# Designing a minibinder against a ketosteroid isomerase-related protein

The starting design was a 64-residue minibinder that laid two helices and a loop across the β-strands of its target, a ketosteroid isomerase-related protein from Haloferax larsenii. All structures and binding effects described here were computed, not measured.

Target sequence: MQQSDPNVTQQVTALRRRRILPIRTRTPAVHPDATYLARLYYTALDDHGYDTLQELLCPTFVHDREDMTLDGRDEFVSFMRDGRPQTETTHVIDQYIQSKHGDEIVVRGHLEDSSGDELFVFLDRFRAREGKLVELKTFTRTPN

Starting binder: MKRYRAEVAPDLPDLLDIVLELPEMISENVEVEGNIIYFDASEETVEKVRDFLKEFDEVTIEEA

This is the structural model for those sequences.
Amino acid sequence: MQQSDPNVTQQVTALRRRRILPIRTRTPAVHPDATYLARLYYTALDDHGYDTLQELLCPTFVHDREDMTLDGRDEFVSFMRDGRPQTETTHVIDQYIQSKHGDEIVVRGHLEDSSGDELFVFLDRFRAREGKLVELKTFTRTPN
Amino acid sequence: MKRYRAEVAPDLPDLLDIVLELPEMISENVEVEGNIIYFDASEETVEKVRDFLKEFDEVTIEEA
Repeated sequence: MQQSDPNVTQQVTALRRRRILPIRTRTPAVHPDATYLARLYYTALDDHGYDTLQELLCPTFVHDREDMTLDGRDEFVSFMRDGRPQTETTHVIDQYIQSKHGDEIVVRGHLEDSSGDELFVFLDRFRAREGKLVELKTFTRTPN
Repeated sequence: MKRYRAEVAPDLPDLLDIVLELPEMISENVEVEGNIIYFDASEETVEKVRDFLKEFDEVTIEEA
């Protein structure tokens, strides 16, 4: 039985392999926290894993940028697939602070191009709900 | 432990929301007054916040 894609399995299987059997219990569901989702988000962008990106985001996901808003998962994924000026990138997380309950994270990072040159610094605030990203706010600046 | 104030440019309300969360995540004594955030922190913590925001000229942090 092909129960899972090996690349998607790394995250889904890890959640399922916590020895909590999927008996229909009333215990709160264990959801990936915002840190886990944010790391996967950056990896998906850099690896062009748009199917993974689609799975990370709720249908009403909103990406607010200083100059534009991408409203909805489909609009966002379409923009990331076809609208970026360059897609051969590396997002580097420099620092982050996670909320006490794990549903929000603020990330400071920088983007590198394919040559390893720093393009800009970003400040990203992610909000997660029920194991999905629901909102991202992004500010960017040129490096000092 | 000292008292600090962070002032955020008033034309960037979304940035203010993000900057507010940094002290709230690492301090309990956060007070907001318009575009100014007051918080208690160690010098080590403030230096982390300053480094976190060093490219963001719209934010200034100084001892209150």

Binder helix 1 placed L15 and I18 against target F139, and L22, M25 and I26 against target I97. From helix 2, F52 reached a patch that included target Q95, I97, V106, R108 and L123. In the following loop, binder E55 and E58 formed salt bridges with target R108 and R141, respectively.

Each step altered the reference, meaning the best design up to that point. All substitutions were in the binder, and any residue numbered above 64 belongs to the target.

## The charged rim and outlying positions

Step 1 was E55Q, at a loop glutamate that paired with target R108 and rested against V121. The predicted effect was strongly negative. The variant could not be placed on the target with confidence. Glutamine has nearly the shape of glutamate but no charge, so the attraction to R108 probably mattered.

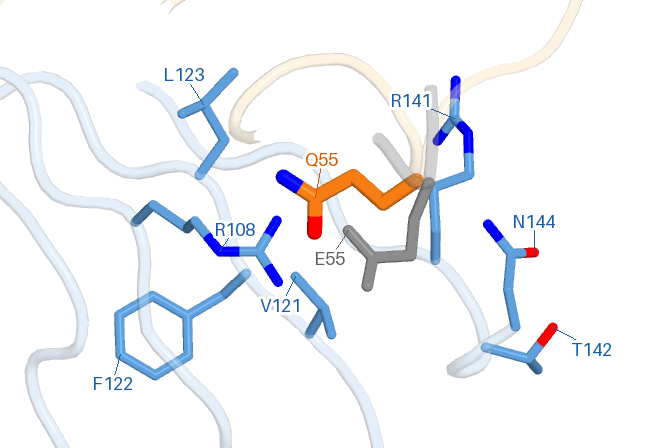
E55Q on the earlier design's pose near target R108, V121 and R141, with the old side chain gray, the new one orange and target residues blue. Each close-up shows one of several predicted models, with close polar atoms joined by dashes; the description keeps to bonds found in a majority of the models.

Step 2 combined E21L+E55D. Binder E21 had formed a salt bridge with target R125 while lying close to the like-charged E104, and E55 had paired with R108. The modelled interface improved, and this variant became the reference. L21 lay against target V106 and R125, D55 kept the bridge to R108, and binder L12 gained contact with F139. Relief of the repulsion from E104 was a plausible cause, although neither substitution was tested alone.

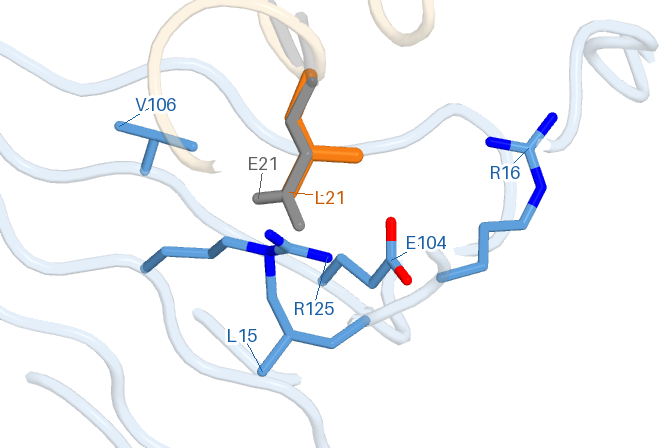
E21L, with the old binder laid onto the new pose, near target E104, V106 and R125.

Step 3, V32I, changed a valine in binder strand 2 that had no lasting contact with the target. The variant scored about level with the reference and was not kept. Isoleucine made no steady contact either, which probably explained the indifference. Elsewhere, binder D14 replaced D17 as the partner of target K137, and M25 lost contact with V106.

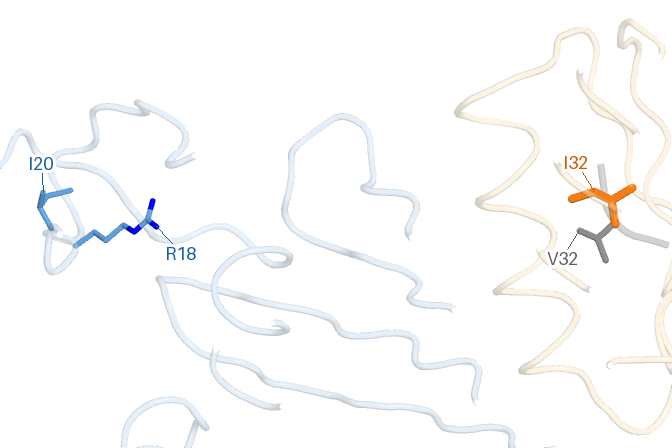
V32I, shown with target R18 and I20.

Step 4 introduced E24Y+E28D, in helix 1 and the loop after it, where neither glutamate had consistently touched the target. The modelled interaction got much weaker. In a shifted pose, Y24 made a backbone hydrogen bond with target R141 and D28 formed a salt bridge to it, while binder L21 left V106 and I26 left I97. The new polar contacts apparently did not make up for the disturbed hydrophobic packing.

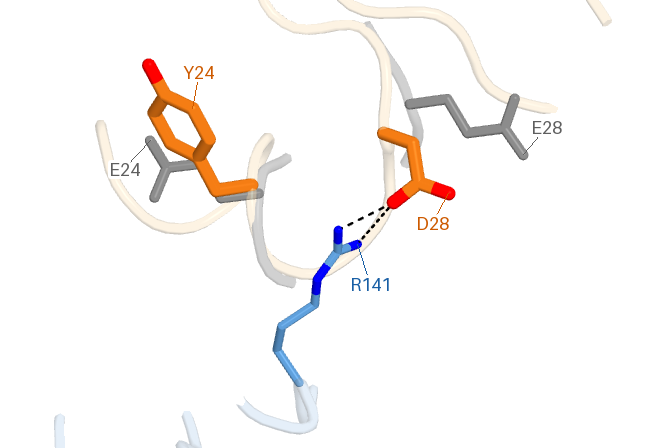
E24Y+E28D, with the old binder laid onto the new pose, beside target R141.

## The two helices against the sheet

Step 5 was F52R. The phenylalanine had touched target Q95, Y96, I97, V106, V107, R108 and L123, with a backbone hydrogen bond to R108. This variant scored below the reference. The binder adopted a different pose, in which R52 paired with target D5. A positive side chain was probably ill suited to a partly hydrophobic patch that already held an arginine.

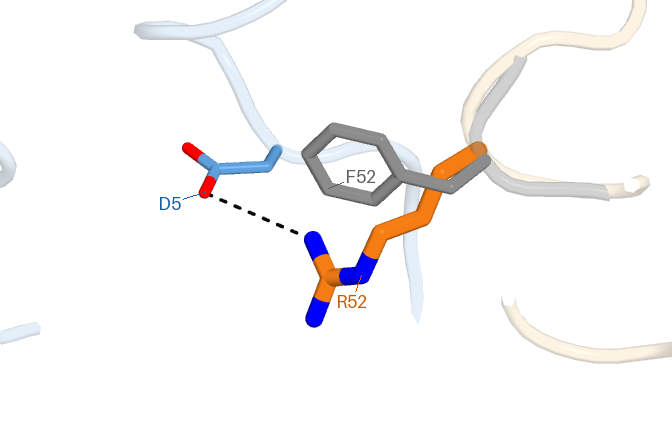
F52R, with the old binder laid onto the new pose, beside target D5.

Step 6, L21S, replaced the leucine lying against target V106 and R125. The predicted effect was strongly positive, and S21 joined D55 in the reference. The serine hydrogen-bonded to R125. Nearby, binder D14 gained a salt bridge to K137, while D17 gained one to R125 and settled against K137. Of glutamate, leucine and serine, only serine offered R125 a polar partner without bringing negative charge toward E104. Its small size may also have helped the helix seat itself.

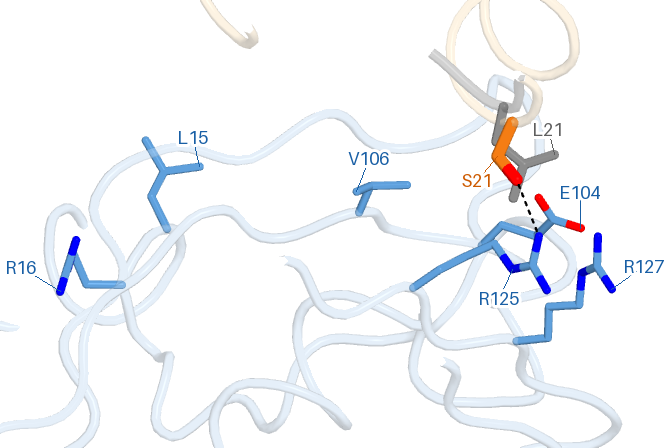
L21S, shown with target E104, V106, R125 and R127.

Step 7 made L15Q+M25Q+D51N. Binder L15 had touched target F139, M25 had spanned I97, S99, E104 and V106, and D51 had hydrogen-bonded to Q95. The modelled interface deteriorated sharply. The binder sat differently, with Q15 hydrogen-bonded to the backbone of target Q98, Q25 lacking a steady partner and N51 just grazing K137. Making two hydrophobic contacts polar was a likely cause, but the three effects could not be separated.

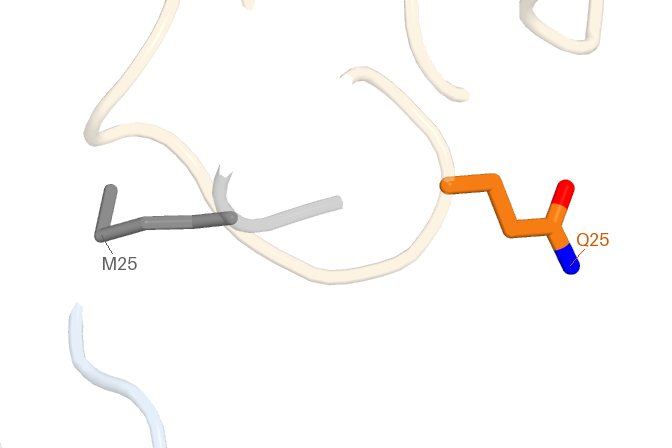
M25Q, with the old binder laid onto the new pose and no target residue close enough to draw.

Step 8 tried I18F+M25L+D51E. Binder I18 had rested on target L123, K137, T138 and F139, M25 on the patch around I97 and V106, and D51 had bonded to Q95. The predicted effect was roughly neutral, so the reference stood. In a shifted pose, F18 touched V106, L123, R125 and F139, L25 reached only I97, and E51 brushed Q95 and R108. Binder D14 and P23 gained packing, whereas D17 lost its salt bridges. The gains and losses may have cancelled.

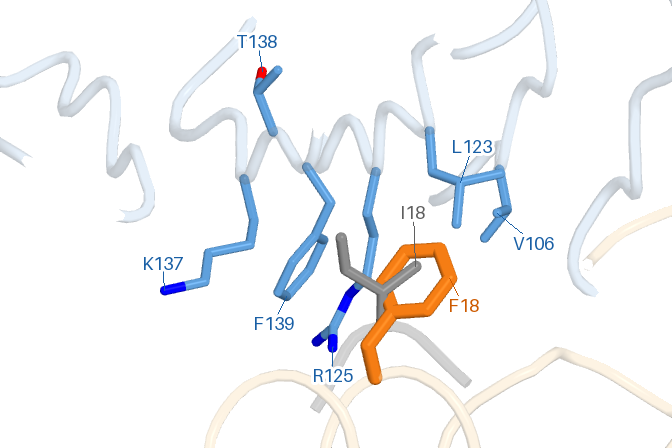
I18F, shown with target V106, L123, R125 and F139.

Step 9 paired I18N+F52L, changing the isoleucine beside target L123 and F139 and the ring on the patch around I97 and V106. The variant scored far below the reference. N18 touched R125 and F139, L52 retained only Q95, I97 and R108, and binder D14 lost its bridge to K137. Neither new residue reached L123, suggesting that the pair covered too little of the sheet's hydrophobic surface.

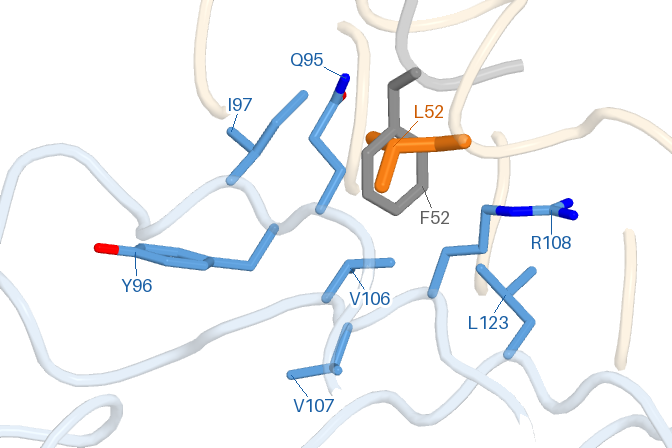
F52L, shown with target Q95, I97, V106, R108 and L123.

## Helix 1 and the loop after helix 2

Step 10 was D14E+K48Q+F56V. Binder D14 had paired with target K137, K48 had touched I97, and F56 had lain against R108, V121, L123, F139 and R141. The modelled interaction got stronger, and all three substitutions were carried forward. E14 now touched target D64 and R65, Q48 stayed on I97, and V56 made only glancing contacts. Binder M25 extended to Q98 and I105, and E58 reached F139, although some contacts were lost, including the bridge from D17 to R125. A smaller residue at 56 may have let its neighbours settle, but the contacts did not clearly explain the gain.

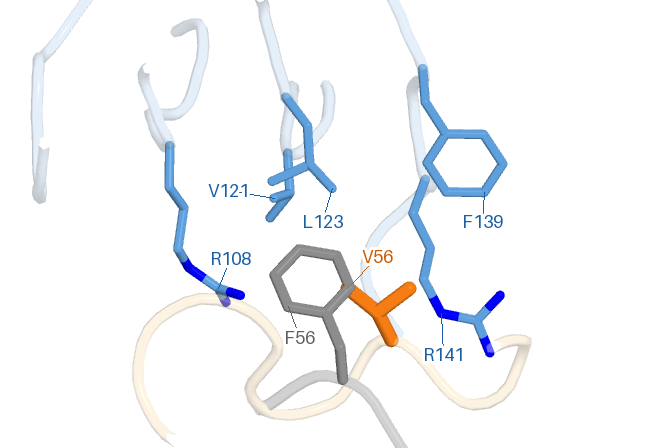
F56V, shown with target R108, V121, L123, F139 and R141.

Step 11 combined L15I+D17S+K54E. Binder L15 had rested on target F139, D17 had formed a salt bridge with K137, and K54 had made a backbone hydrogen bond with R108. The predicted effect was large and negative. No reliable pose emerged from which to read new contacts. Losing the bridge to K137 was one possible cause, and fitting a β-branched isoleucine against F139 was another.

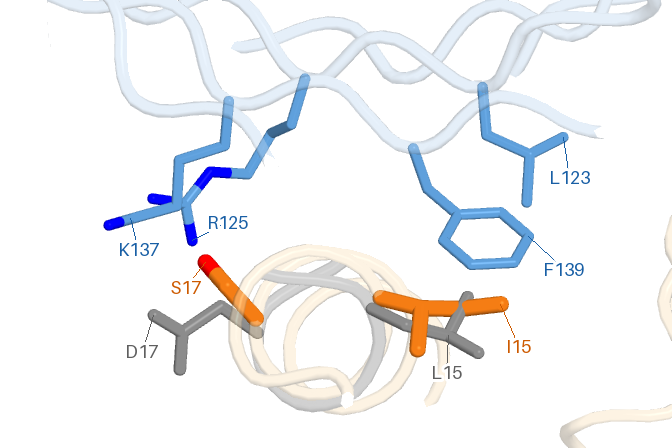
L15I+D17S on the earlier design's pose, near target L123, R125, K137 and F139.

Step 12 introduced L22Q+E58S. Binder L22 had touched target V106, while E58 had lain against F139 and paired with R141. The modelled interface deteriorated greatly. Q22 touched I97 instead, and S58 had no lasting target contact. The variant gave up both a hydrophobic contact and a salt bridge, and either loss could have been responsible.

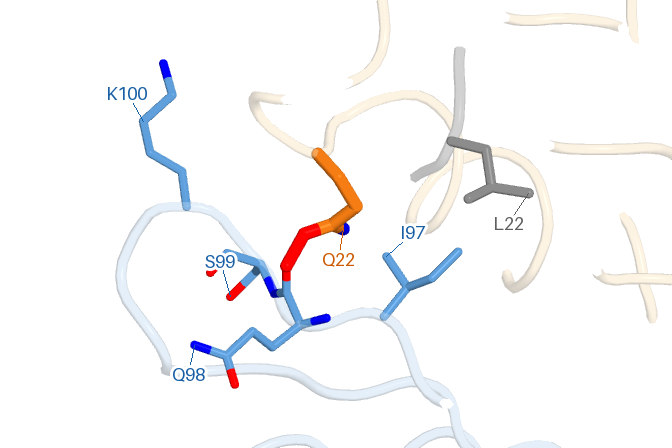
L22Q, with the old binder laid onto the new pose, near target I97, Q98, S99 and K100.

Step 13 made L15Y+D17M+K54E, at the binder positions that contacted target F139, K137 and R108, respectively. The modelled interaction became far weaker, and the binder's placement was uncertain. This step shared K54E, the loss of the D17 charge and the loss of binder L15 with step 11. At least one of those changes probably mattered, but the comparison could not show which.

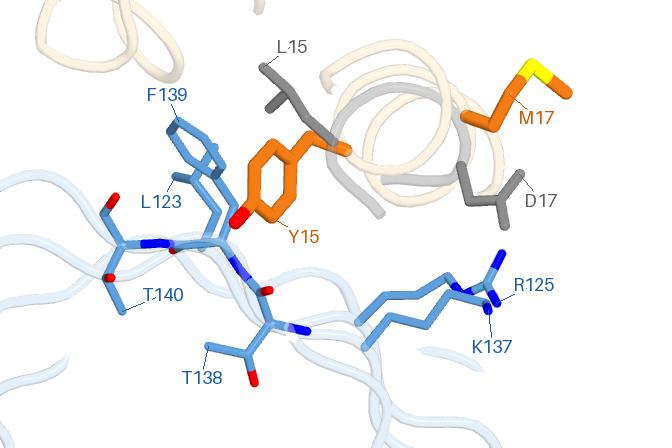
L15Y+D17M on the earlier design's pose, near target L123, R125, K137 and F139.

## The end of helix 2 and surrounding contacts

Step 14 was F52K+D57E+E58V. Binder F52 had occupied its patch beside target R108, D57 and E58 had both paired with R141, and E58 had also touched F139. The variant scored far below the reference. It yielded no dependable pose. Lysine would have brought positive charge toward R108, and valine removed a partner of R141, so both were plausible liabilities.

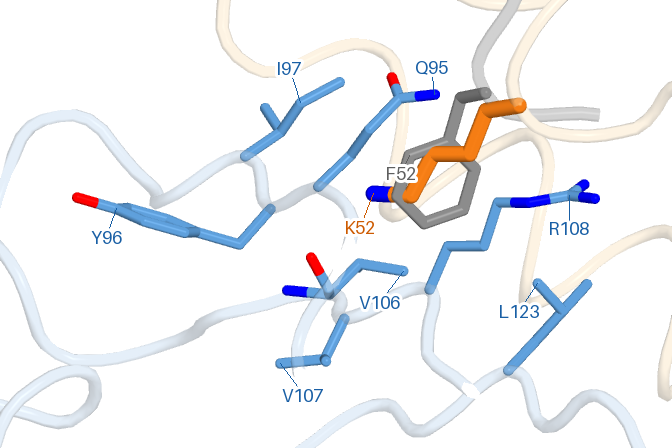
F52K on the earlier design's pose, near target Q95, I97, V106, R108 and L123.

Step 15 tried F52L+L53I+E58R. Binder F52 had covered the patch running from target Q95 across to L123, L53 had skimmed R108 and L123, and E58 had engaged F139 and R141. The predicted effect was strongly negative. L52 kept the backbone hydrogen bond with R108 but no longer packed against V107, R108 or L123. I53 remained marginal, R58 scarcely reached R141, and binder K54 lost its backbone hydrogen bond. Reduced coverage at 52 and a charge reversal beside R141 probably contributed.

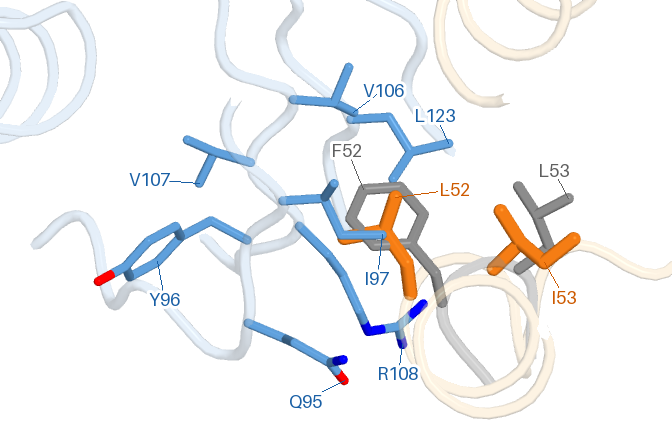
F52L+L53I, shown with target Q95, Y96, I97, V106, R108 and L123.

Step 16 combined L12Q+M25L+F52R. Binder L12 had touched target E66 and F139, M25 had stretched across I97 to S99 and E104 to V106, and F52 had sat among I97, V106, R108 and their neighbours. The modelled interaction got much weaker. No trustworthy pose was found. F52R had been unfavorable alone in an earlier reference, making it a likely contributor, though the other substitutions may have added to the loss.

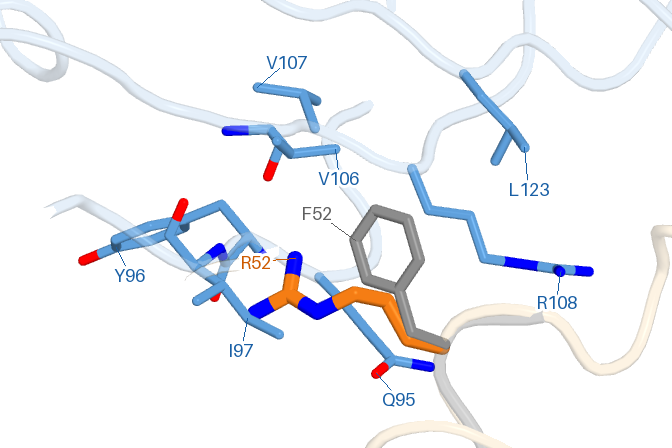
F52R on the earlier design's pose, near target Q95, I97, V106, R108 and L123.

## The interface as a whole

The best design was the reference established in step 10, which scored far above the start. Relative to the starting binder, it carried D14E+E21S+K48Q+E55D+F56V, and its interface was predicted with confidence.

Final binder: MKRYRAEVAPDLPELLDIVLSLPEMISENVEVEGNIIYFDASEETVEQVRDFLKDVDEVTIEEA

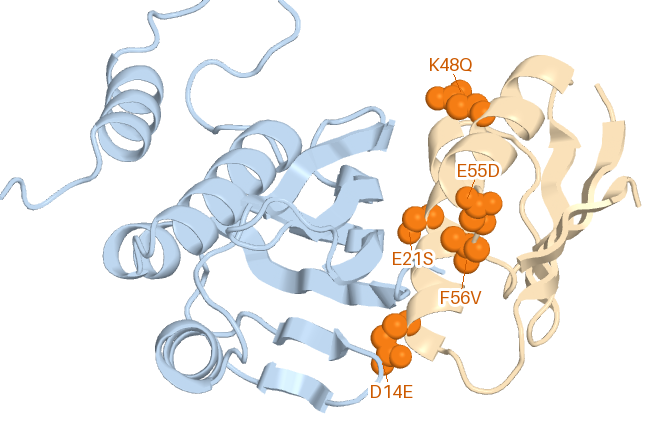
The whole final complex, with the target pale blue, the binder pale orange and the side chains that differ from the start as orange spheres.

The predictions favored a hydrophobic center on the target's sheet. Binder F52 covered the patch around target I97, V106 and L123, and every variant that replaced it with leucine, lysine or arginine scored lower, though only arginine was tested alone. Binder L12, L15 and I18 gathered around target F139, while L22, M25 and I26 covered V106 and I97. Bulk was not needed everywhere, since the best design had valine at 56.

Around that center, the predictions favored polar and acidic partners for the target's basic residues. The clearest single gain came from a small, neutral hydrogen-bonding side chain at binder position 21, facing target R125 and near E104. An acid was preferred at 55, where it paired with R108 in earlier designs, although the final D55 made a backbone hydrogen bond with R141 instead. Support for binder D17 facing target K137, and for D57 and E58 facing R141, came only from contacts and combined substitutions.

The predictions argued against positive charge at 52 and against neutralizing 55. Less directly, they disfavored polar replacements on the hydrophobic face of helix 1, removal of the acids at 17 and 58, and new peripheral contacts made at the expense of packing on target I97 and V106.